Antibody substitutions against NHP2-like protein 1

The target was NHP2-like protein 1, a small eukaryotic RNA-binding protein.

Target sequence: LPYPTTTTHTHAHRDVEQEVNPKAYPLADAQLSKTILDLVQQASNYKQLRKGANEATKTLNRGLAEFIVMAADAEPLEIILHLPLLCEDKNVPYVFVRSKQALGRACGVSRPVIATSVTIKEGSQLKPQIQSIQQAIERLLV

Starting antibody Fv: VH: EVQLVESGGGLVQPGGSLRLSCAASGFTIKDHRMSWVRQAPGKGLEWVATIGGRYGRKYYLDSVKGRFTISRDSSKNTLYLQMNSLRAEDTAVYYCAPTSISAFDYWGQGTLVTVSS VL: DIQMTQSPSSLSASVGDRVTITCKASQNINYAFAWYQQKPGKAPKTLIYLNDKLQTGVPSRFSGSGSGTDFTLTISSLQPEDFATYFCLQLLFFEQTFGQGTKVEIK

Backbone model:
């Protein structure tokens, strides 16, 4: 009895039908996304995380944001598209990950999260990891 | 003193090209979101293009995408708008300005671009 | 695309009048809304930024209010130098959008 190698048609259709709005730029690849989401979870544990588009906006206006993570599958995406512009104005790195569900899980909540802000904290144990992610994001934004 | 001076406007035939310059002094243009805004004679203001501050992301009005290119030269502290394939409807006074959501507000005096036969 | 609908397109008023100009966005705008004044032959100048904050050097008779989709510029007592065209602008999205303008004329 041959095991069908999983028909690659389903995988190919998923790849072809996977749609990322081009305005969700820059989009982290799978490896960077994992690193970003791990850091978001640690930031939540260290109380260096604000969740939601309104909270992210506030941290940017107050100069408290280290970097901003957004979900490319926000519906509609337009509700978070002011964040890239504000980040440009405030010189704050910003990046999209594919899934609001994954971002929600990283934030420690059972609901989707479409935007989050990793915030500045003097003496933070996360500083090396934050700086590494900021550099990785900045390479995408060139 | 902050100053923005636009130049490079003039009379050009349809299909032609012009390069507008906006020389800035008193601040560093790469630290600010910079925009070109135009105003056709007797009409309102229309946003044309923006270049982001530090990261330099570029955004364009749909009707100018593929024809206009915003850029800057940090060593000259100068913003540019390269305008190709010009059409009669591009006739306007072109202003440069930082269009940040913060309190930074200076506009140049504008440069006139006239596209006609 | 965000549409900005500004009204009225023109109005006539006398010195001392209270003038109200409105701007309606086609989508919810949380903040980063500005009002500009333009006199003939001159570049625009900012009156109000961040919805309700007065730009440096702008007289206190100008005020901005509103949130969501509805925004208002008020001139509490119109002065001779206020006869001009006024524009709203949204700055929240990649593609920035001006309103069509309101010309304030002497009655």
């Amino acid at each position: 009895l041959p095991y069908p190698t999983t028909t690659t048609h389903t995988h190919a259709h998923r790849d072809v039908e996977q749609e990322v709005n081009p305005k969700a730029y820059p989009l982290a690849d799978a490896q960077l996304s994992k690193t970003i989401l791990d850091l978001v979870q640690q930031a939540s544990n260290y109380k260096q995380l604000r969740k939601g588009a309104n909270e992210a906006t506030k941290t940017l206006n107050r100069g408290l944001a280290e970097f901003i993570v957004m979900a490319a599958d926000a519906e509609p995406l337009e509700i978070i598209l002011h964040l890239p512009l504000l980040c440009e104005d405030k010189n704050v790195p910003y990046v999209f990950v594919r899934s609001k569900q994954a971002l929600g899980r990283a934030c420690g909540v059972s609901r989707p999260v479409i935007a989050t802000s990793v915030t500045i904290k003097e003496g933070s144990q996360l500083k090396p990891q934050i700086q590494s992610i900021q550099q990785a994001i900045e390479r995408l934004l060139v | 003193e902050v100053q923005l001076v636009e130049s490079g406007g003039g009379l050009v035939q349809p299909g032609g090209s012009l390069r507008l310059s906006c020389a800035a002094s008193g601040f560093t243009i790469k630290d600010h979101r910079m925009s070109w805004v135009r105003q056709a004679p007797g009409k309102g203001l229309e946003w044309v293009a923006t270049i982001g501050g530090r990261y330099g992301r570029k955004y364009y009005l749909d009707s100018v995408k593929g024809r206009f290119t915003i850029s800057r030269d940090s060593s000259k502290n100068t913003l540019y708008l390269q305008m190709n394939s010009l059409r009669a409807e591009d006739t306007a006074v072109y202003y440069c300005a930082p269009t940040s959501i913060s309190a930074f507000d200076y506009w140049g005096q504008g440069t006139l671009v006239t596209v006609s036969s | 695309d965000i549409q900005m609908t500004q009204s009225p397109s023109s109005l006539s008023a006398s010195v001392g009048d209270r003038v109200t100009i409105t701007c309606k966005a086609s989508q919810n705008i949380n903040y980063a809304f500005a009002w500009y004044q333009q006199k003939p032959g001159k570049a625009p100048k900012t009156l109000i930024y961040l919805n309700d904050k007065l730009q440096t050097g702008v007289p206190s008779r100008f005020s901005g209010s509103g949130s969501g989709t509805d925004f208002t510029l008020t001139i509490s007592s119109l002065q001779p130098e206020d006869f001009a065209t006024y524009f709203c602008l949204q700055l929240l999205f990649f593609e920035q959008t001006f309103g069509q303008g309101t010309k304030v004329e002497i009655k």

The target site centred on a helix bearing L81, H82, P84, L85, L86, E88 and D89, followed by N91, V92, P93 and Y94. Loop residues K23, Y25 and P26 and helical residues I137 and L141 lay alongside. Antibody residues are labelled heavy or light, and numbering is sequential along each chain. Every structure and effect on binding here came from computation rather than experiment. Each mutant was made from and compared with the reference, the best design up to that point.

Heavy G56D with light F94L appeared to compromise predicted binding severely. Heavy G56, in CDR-H2, had grazed target E88, while light F94, in CDR-L3, had rested on target L85. The mutant could not be placed reliably. An acid near E88 or a smaller side chain on L85 could have been responsible, but the pair did not separate them.

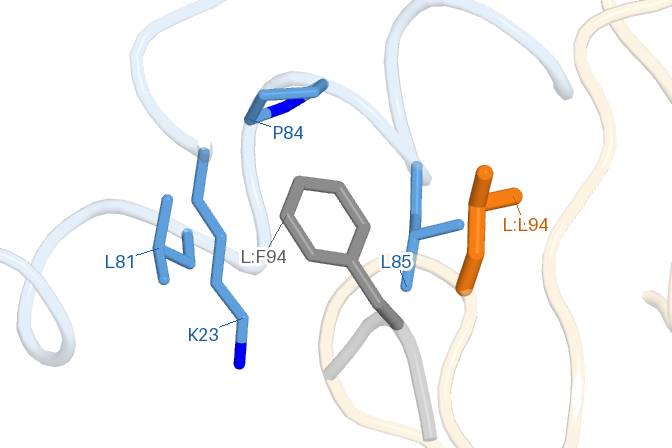
Light F94L laid onto the earlier pose near target K23, L81, P84 and L85, with the old side chain gray, the new one orange and target residues blue. These views use one predicted model apiece and draw its polar contacts as dashes; the text goes by what most predictions agree on, which may be fewer bonds.

Heavy R33Y, in CDR-H1, greatly worsened modelled binding. The arginine had lain against target L85 and formed a salt bridge with D89, and the mutant's pose was uncertain. Tyrosine offered a surface for packing but no positive charge, which probably mattered beside this acidic patch.

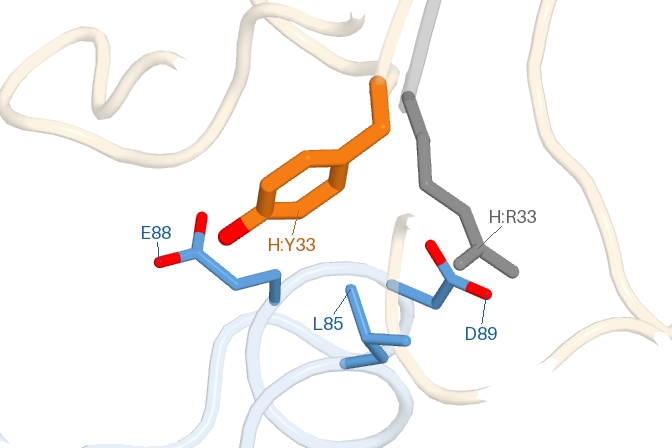
Heavy R33Y laid onto the earlier pose near target L85, E88 and D89.

After heavy Y55N and heavy R57H, both in CDR-H2, predicted affinity fell. Heavy Y55 had contacted target E88, Y94, E138 and L141, and heavy R57 had packed against Y25 and hydrogen-bonded to Y94. No dependable pose emerged. Both replacements were shorter, so either may have fallen short of its partners.

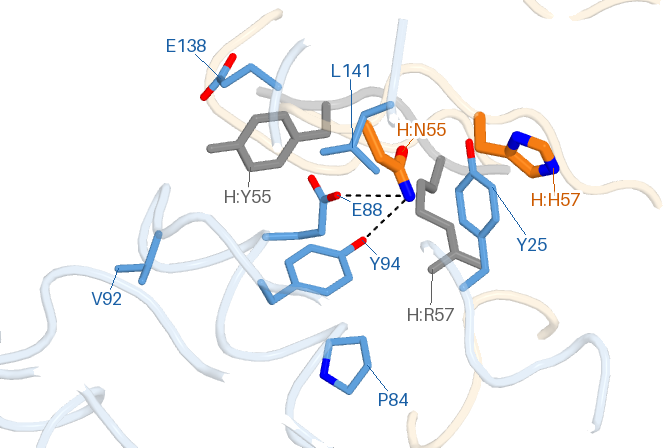
Heavy Y55N and R57H near target Y25, E88, Y94 and L141.

Heavy R57L alone also appeared to weaken binding in the model, and its placement was unresolved. Leucine lacked the arginine's reach toward target Y25 and could not hydrogen-bond to Y94, suggesting that a long, polar side chain suited this position.

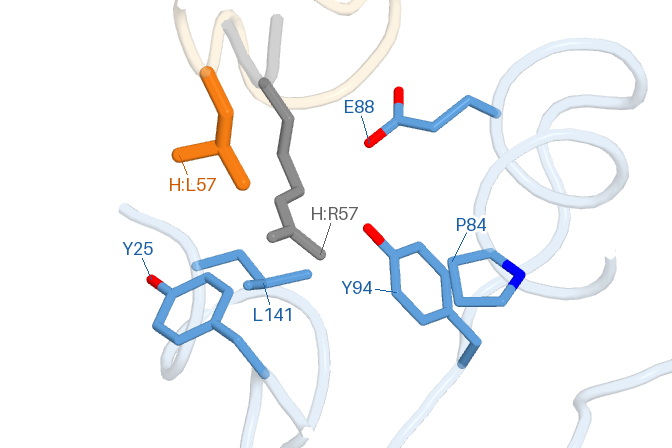
Heavy R57L near target Y25 and Y94.

Heavy Y59L, in CDR-H2, lowered expected binding. The tyrosine had made no consistent contact with the target, and the mutant had no reliable pose, so contacts did not explain the loss.

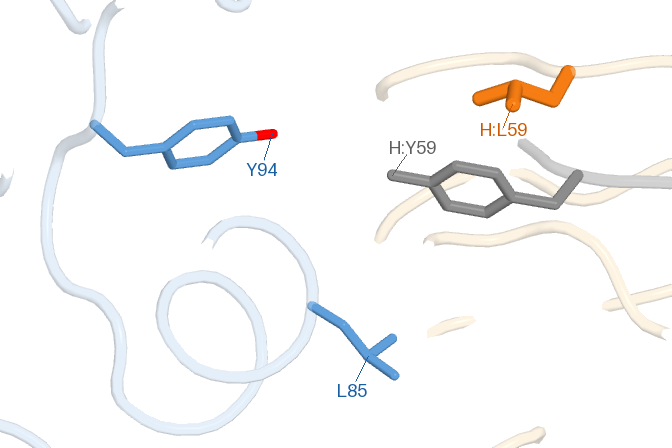
Heavy Y59L near target L85 and Y94.

With heavy G53S and heavy Y55S, predicted affinity stayed about level, and the reference was retained. Heavy G53 had only brushed target E88, whereas both serines hydrogen-bonded to it, with backbone bonds as well. These polar contacts may have offset the loss of the tyrosine's broad packing.

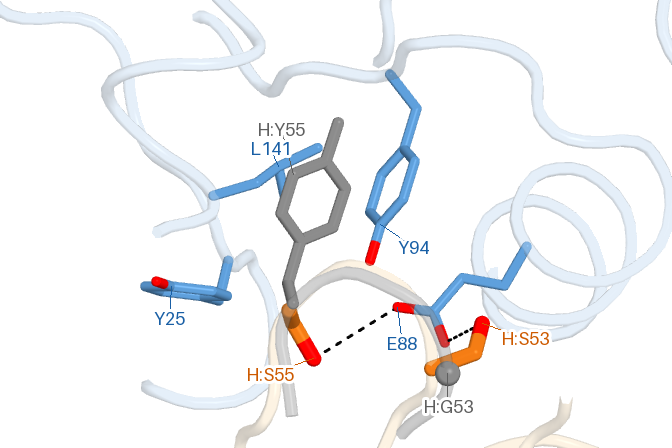
Heavy G53S and Y55S near target Y25, E88, Y94 and L141, with the old binder laid onto the new pose.

Light F93V, in CDR-L3, appeared to reduce computed binding. The phenylalanine had packed against target L81, and the mutant's position was uncertain. Valine was hydrophobic too, but perhaps too small to cover that leucine.

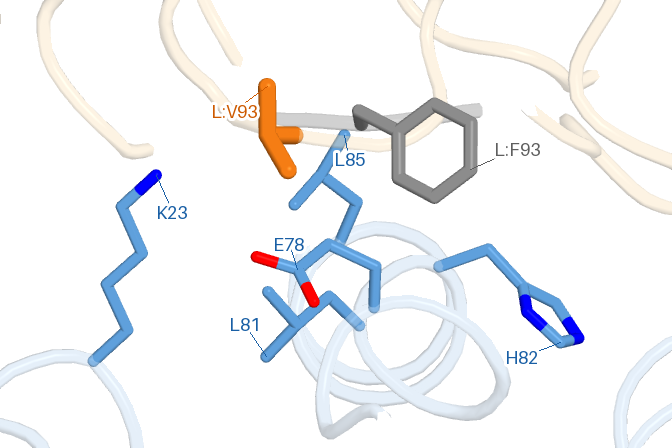
Light F93V near target K23, L81 and L85.

Heavy R54P, in CDR-H2, left modelled binding about the same and was not adopted. The arginine had packed against and hydrogen-bonded to target N91, while proline merely skimmed E88 and N91. The arginine's contacts therefore seemed to have added little.

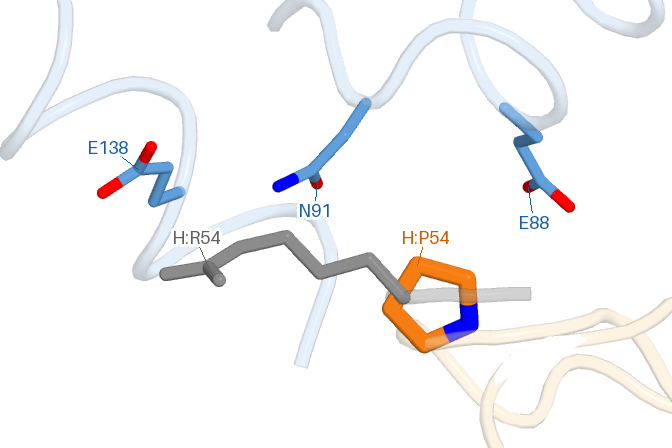
Heavy R54P near target E88, N91 and E138.

After heavy G53K and heavy R57K, predicted affinity rose, and this mutant became the reference. Where glycine had scarcely reached target E88, heavy K53 packed against it and made a backbone hydrogen bond. Heavy K57 kept the contact with target Y25 but not the hydrogen bond to Y94. Elsewhere, heavy R33 gained a salt bridge with E88, while heavy R54 stopped packing on N91 and heavy Y55 on E88. Closer engagement of E88 plausibly helped, though neither lysine was tested alone.

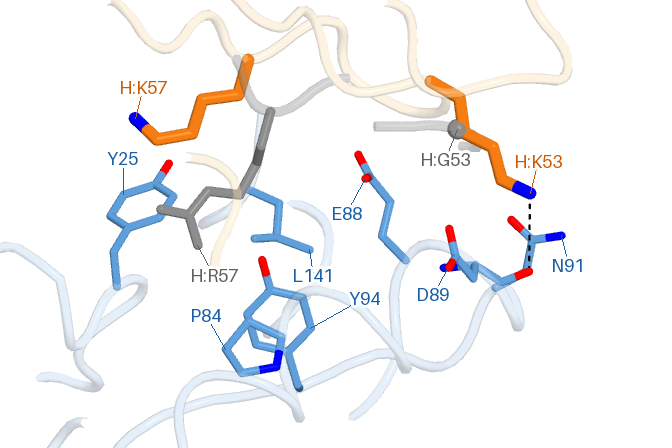
Heavy G53K and R57K near target Y25, E88, D89 and Y94.

Light L92Y, in CDR-L3, appeared to impair predicted binding badly. In the new reference, the leucine had touched target E78 and L81, and its backbone had hydrogen-bonded to that of H82. The mutant could not be positioned with confidence, and the larger ring may have fitted poorly against the helix.

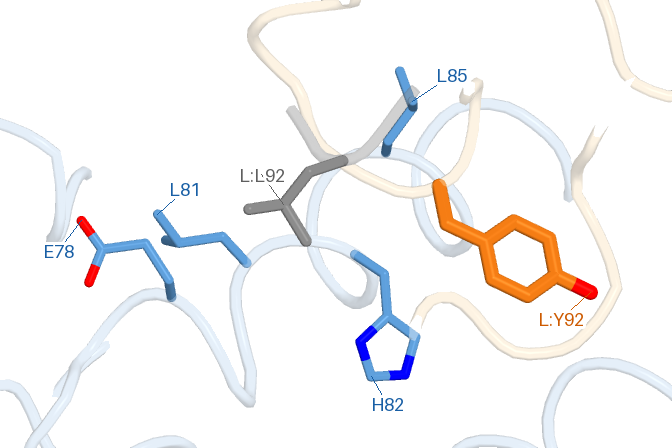
Light L92Y near target E78, L81 and H82.

Light F93P sharply worsened modelled binding. The phenylalanine had by then covered target K23, L81 and P84, whereas proline met L81, P84 and L85 in a shifted pose. Light F94 moved from L85 to K23, heavy R33 lost its salt bridge with D89, and heavy K53 lost its backbone bond to E88. As with valine, the ring was probably missed, and proline may also have reshaped the loop.

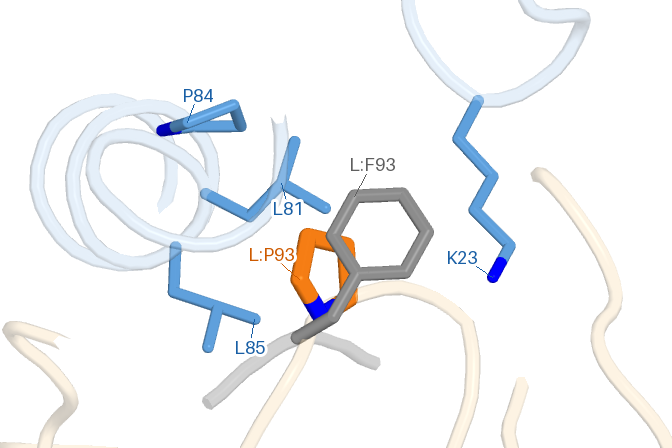
Light F93P near target K23, L81, P84 and L85.

After heavy T99K, in CDR-H3, predicted affinity dropped steeply. The threonine had no lasting target contact and the mutant had no trustworthy pose, leaving the result unexplained by contacts.

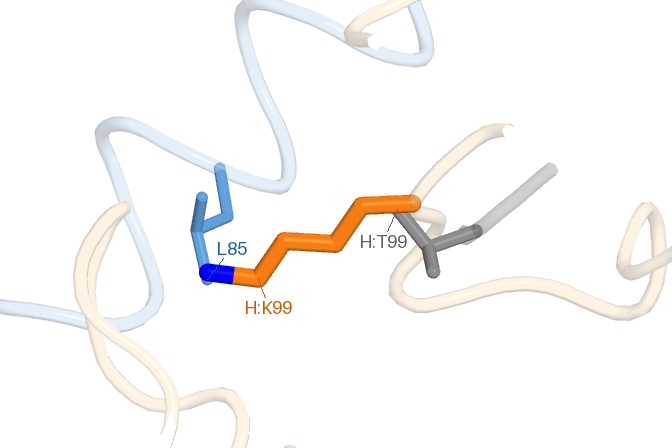
Heavy T99K near target L85.

Heavy R54F appeared to boost predicted binding and was carried forward. In the reference, the arginine had formed a salt bridge with target E138. Phenylalanine instead lay across E88, N91, V92, P93 and Q134 and made a backbone hydrogen bond to E88. Since proline had been neutral here earlier, the gain likely came from the ring's broad packing rather than simply from removing arginine.

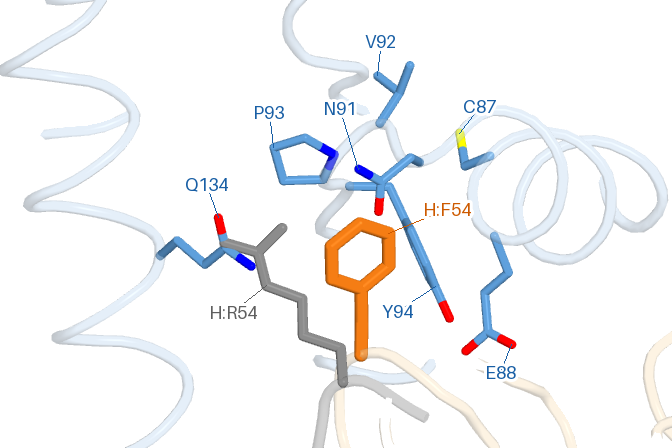
Heavy R54F near target E88, N91, V92, P93 and Q134, with the old binder laid onto the new pose.

Heavy F54Q with heavy Y55K greatly worsened expected binding. Besides the phenylalanine's contacts, the reference had heavy Y55 against target P26, Y94, I137 and L141, with a hydrogen bond to the Y94 backbone. The pose shifted, putting heavy Q54 on V142 and heavy K55 on L141 and V142, bonded to the L140 backbone. Light I2 and N30 picked up contacts with target E78 and H82, respectively, but heavy R33 lost its bridge to D89 and heavy K53 its hydrogen bonds to E88. Removing both rings probably unseated CDR-H2, though their separate roles were not resolved.

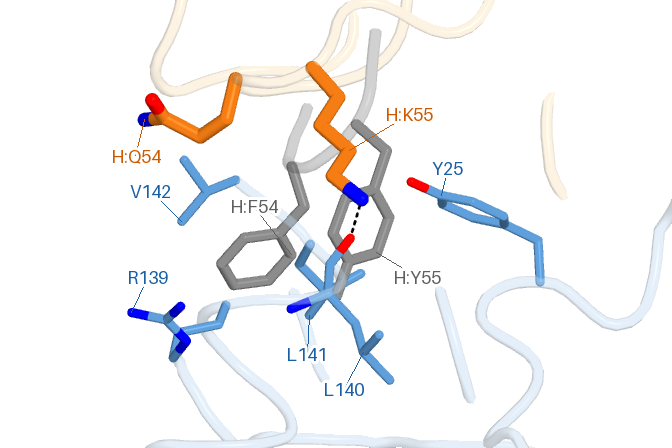
Heavy F54Q and Y55K near target L140, L141 and V142, with the old binder laid onto the new pose.

After heavy I101T, in CDR-H3, predicted affinity improved, and the mutant became the reference. The isoleucine, initially against target L86, had packed on D89 in the preceding reference. Threonine hydrogen-bonded to D89, and a hydroxyl likely suited the carboxylate better than a hydrocarbon did. Heavy F54 lost its contact with target Q134.

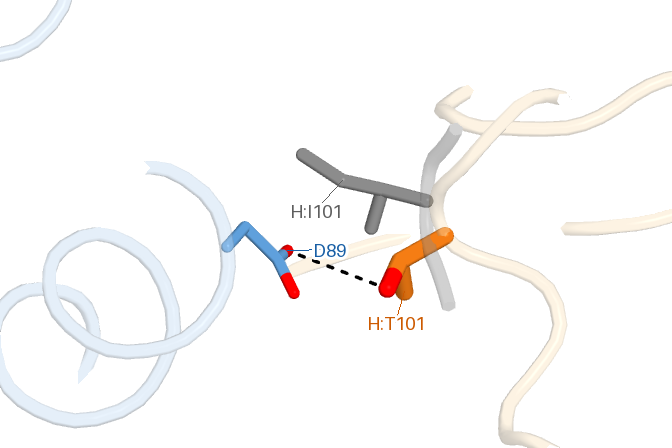
Heavy I101T beside target D89.

Light L92Y, made on this reference, again appeared to compromise predicted binding severely. The leucine no longer had a consistent target contact, and tyrosine packed against and hydrogen-bonded to target H82. Heavy T101 also gained a backbone bond to D89, but light Y31, in CDR-L1, lost its packing on H82, L85 and L86. The new ring seemed to gain its contacts at the expense of a more useful neighbour.

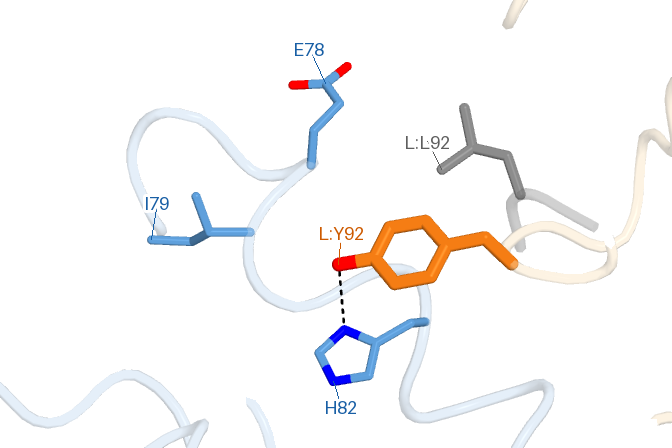
Light L92Y near target E78, I79 and H82, with the old binder laid onto the new pose.

The best design carried heavy G53K, R54F, R57K and I101T, with the light chain unchanged. Its predicted binding was far better than that of the starting antibody, and its interface was modelled with confidence.

Final sequence: VH: EVQLVESGGGLVQPGGSLRLSCAASGFTIKDHRMSWVRQAPGKGLEWVATIGKFYGKKYYLDSVKGRFTISRDSSKNTLYLQMNSLRAEDTAVYYCAPTSTSAFDYWGQGTLVTVSS VL: DIQMTQSPSSLSASVGDRVTITCKASQNINYAFAWYQQKPGKAPKTLIYLNDKLQTGVPSRFSGSGSGTDFTLTISSLQPEDFATYFCLQLLFFEQTFGQGTKVEIK

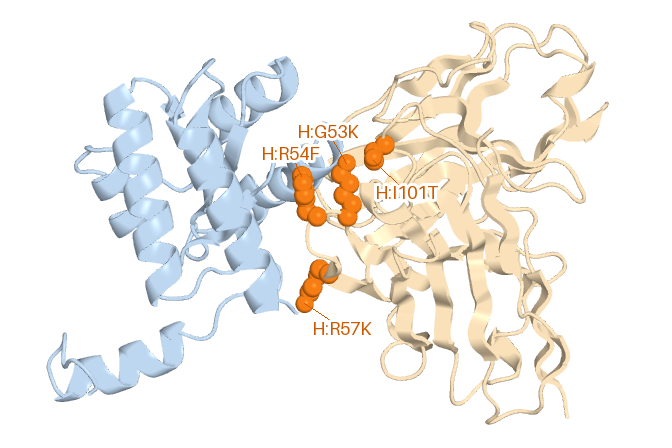
The final complex, with the target pale blue, the binder pale orange and the side chains that differ from the start as orange spheres.

Overall, the predictions favored positive and hydrogen-bonding side chains around target E88 and D89. Heavy R33 bridged to both acids, heavy K53 engaged E88, and the hydroxyls of heavy T101 and light Y31 suited D89. Next to these, they favored an aromatic ring at heavy 54 over target N91 to Y94, and a long, basic residue at heavy 57 against Y25. Heavy Y55 covered target P26, Y94, I137 and L141, although serine was tolerated there alongside heavy S53 in the starting background. The hydrophobic face formed by target L81, P84, L85 and L86 was covered by light Y31, L91, F93 and F94, with the clearest evidence for a large ring at light 93.

The predictions argued against tyrosine at heavy 33 or light 92, leucine at heavy 57, valine or proline at light 93, and replacing both rings at heavy 54 and 55 with polar side chains. They also favored keeping heavy Y59 and T99, even though neither held a steady contact with the target.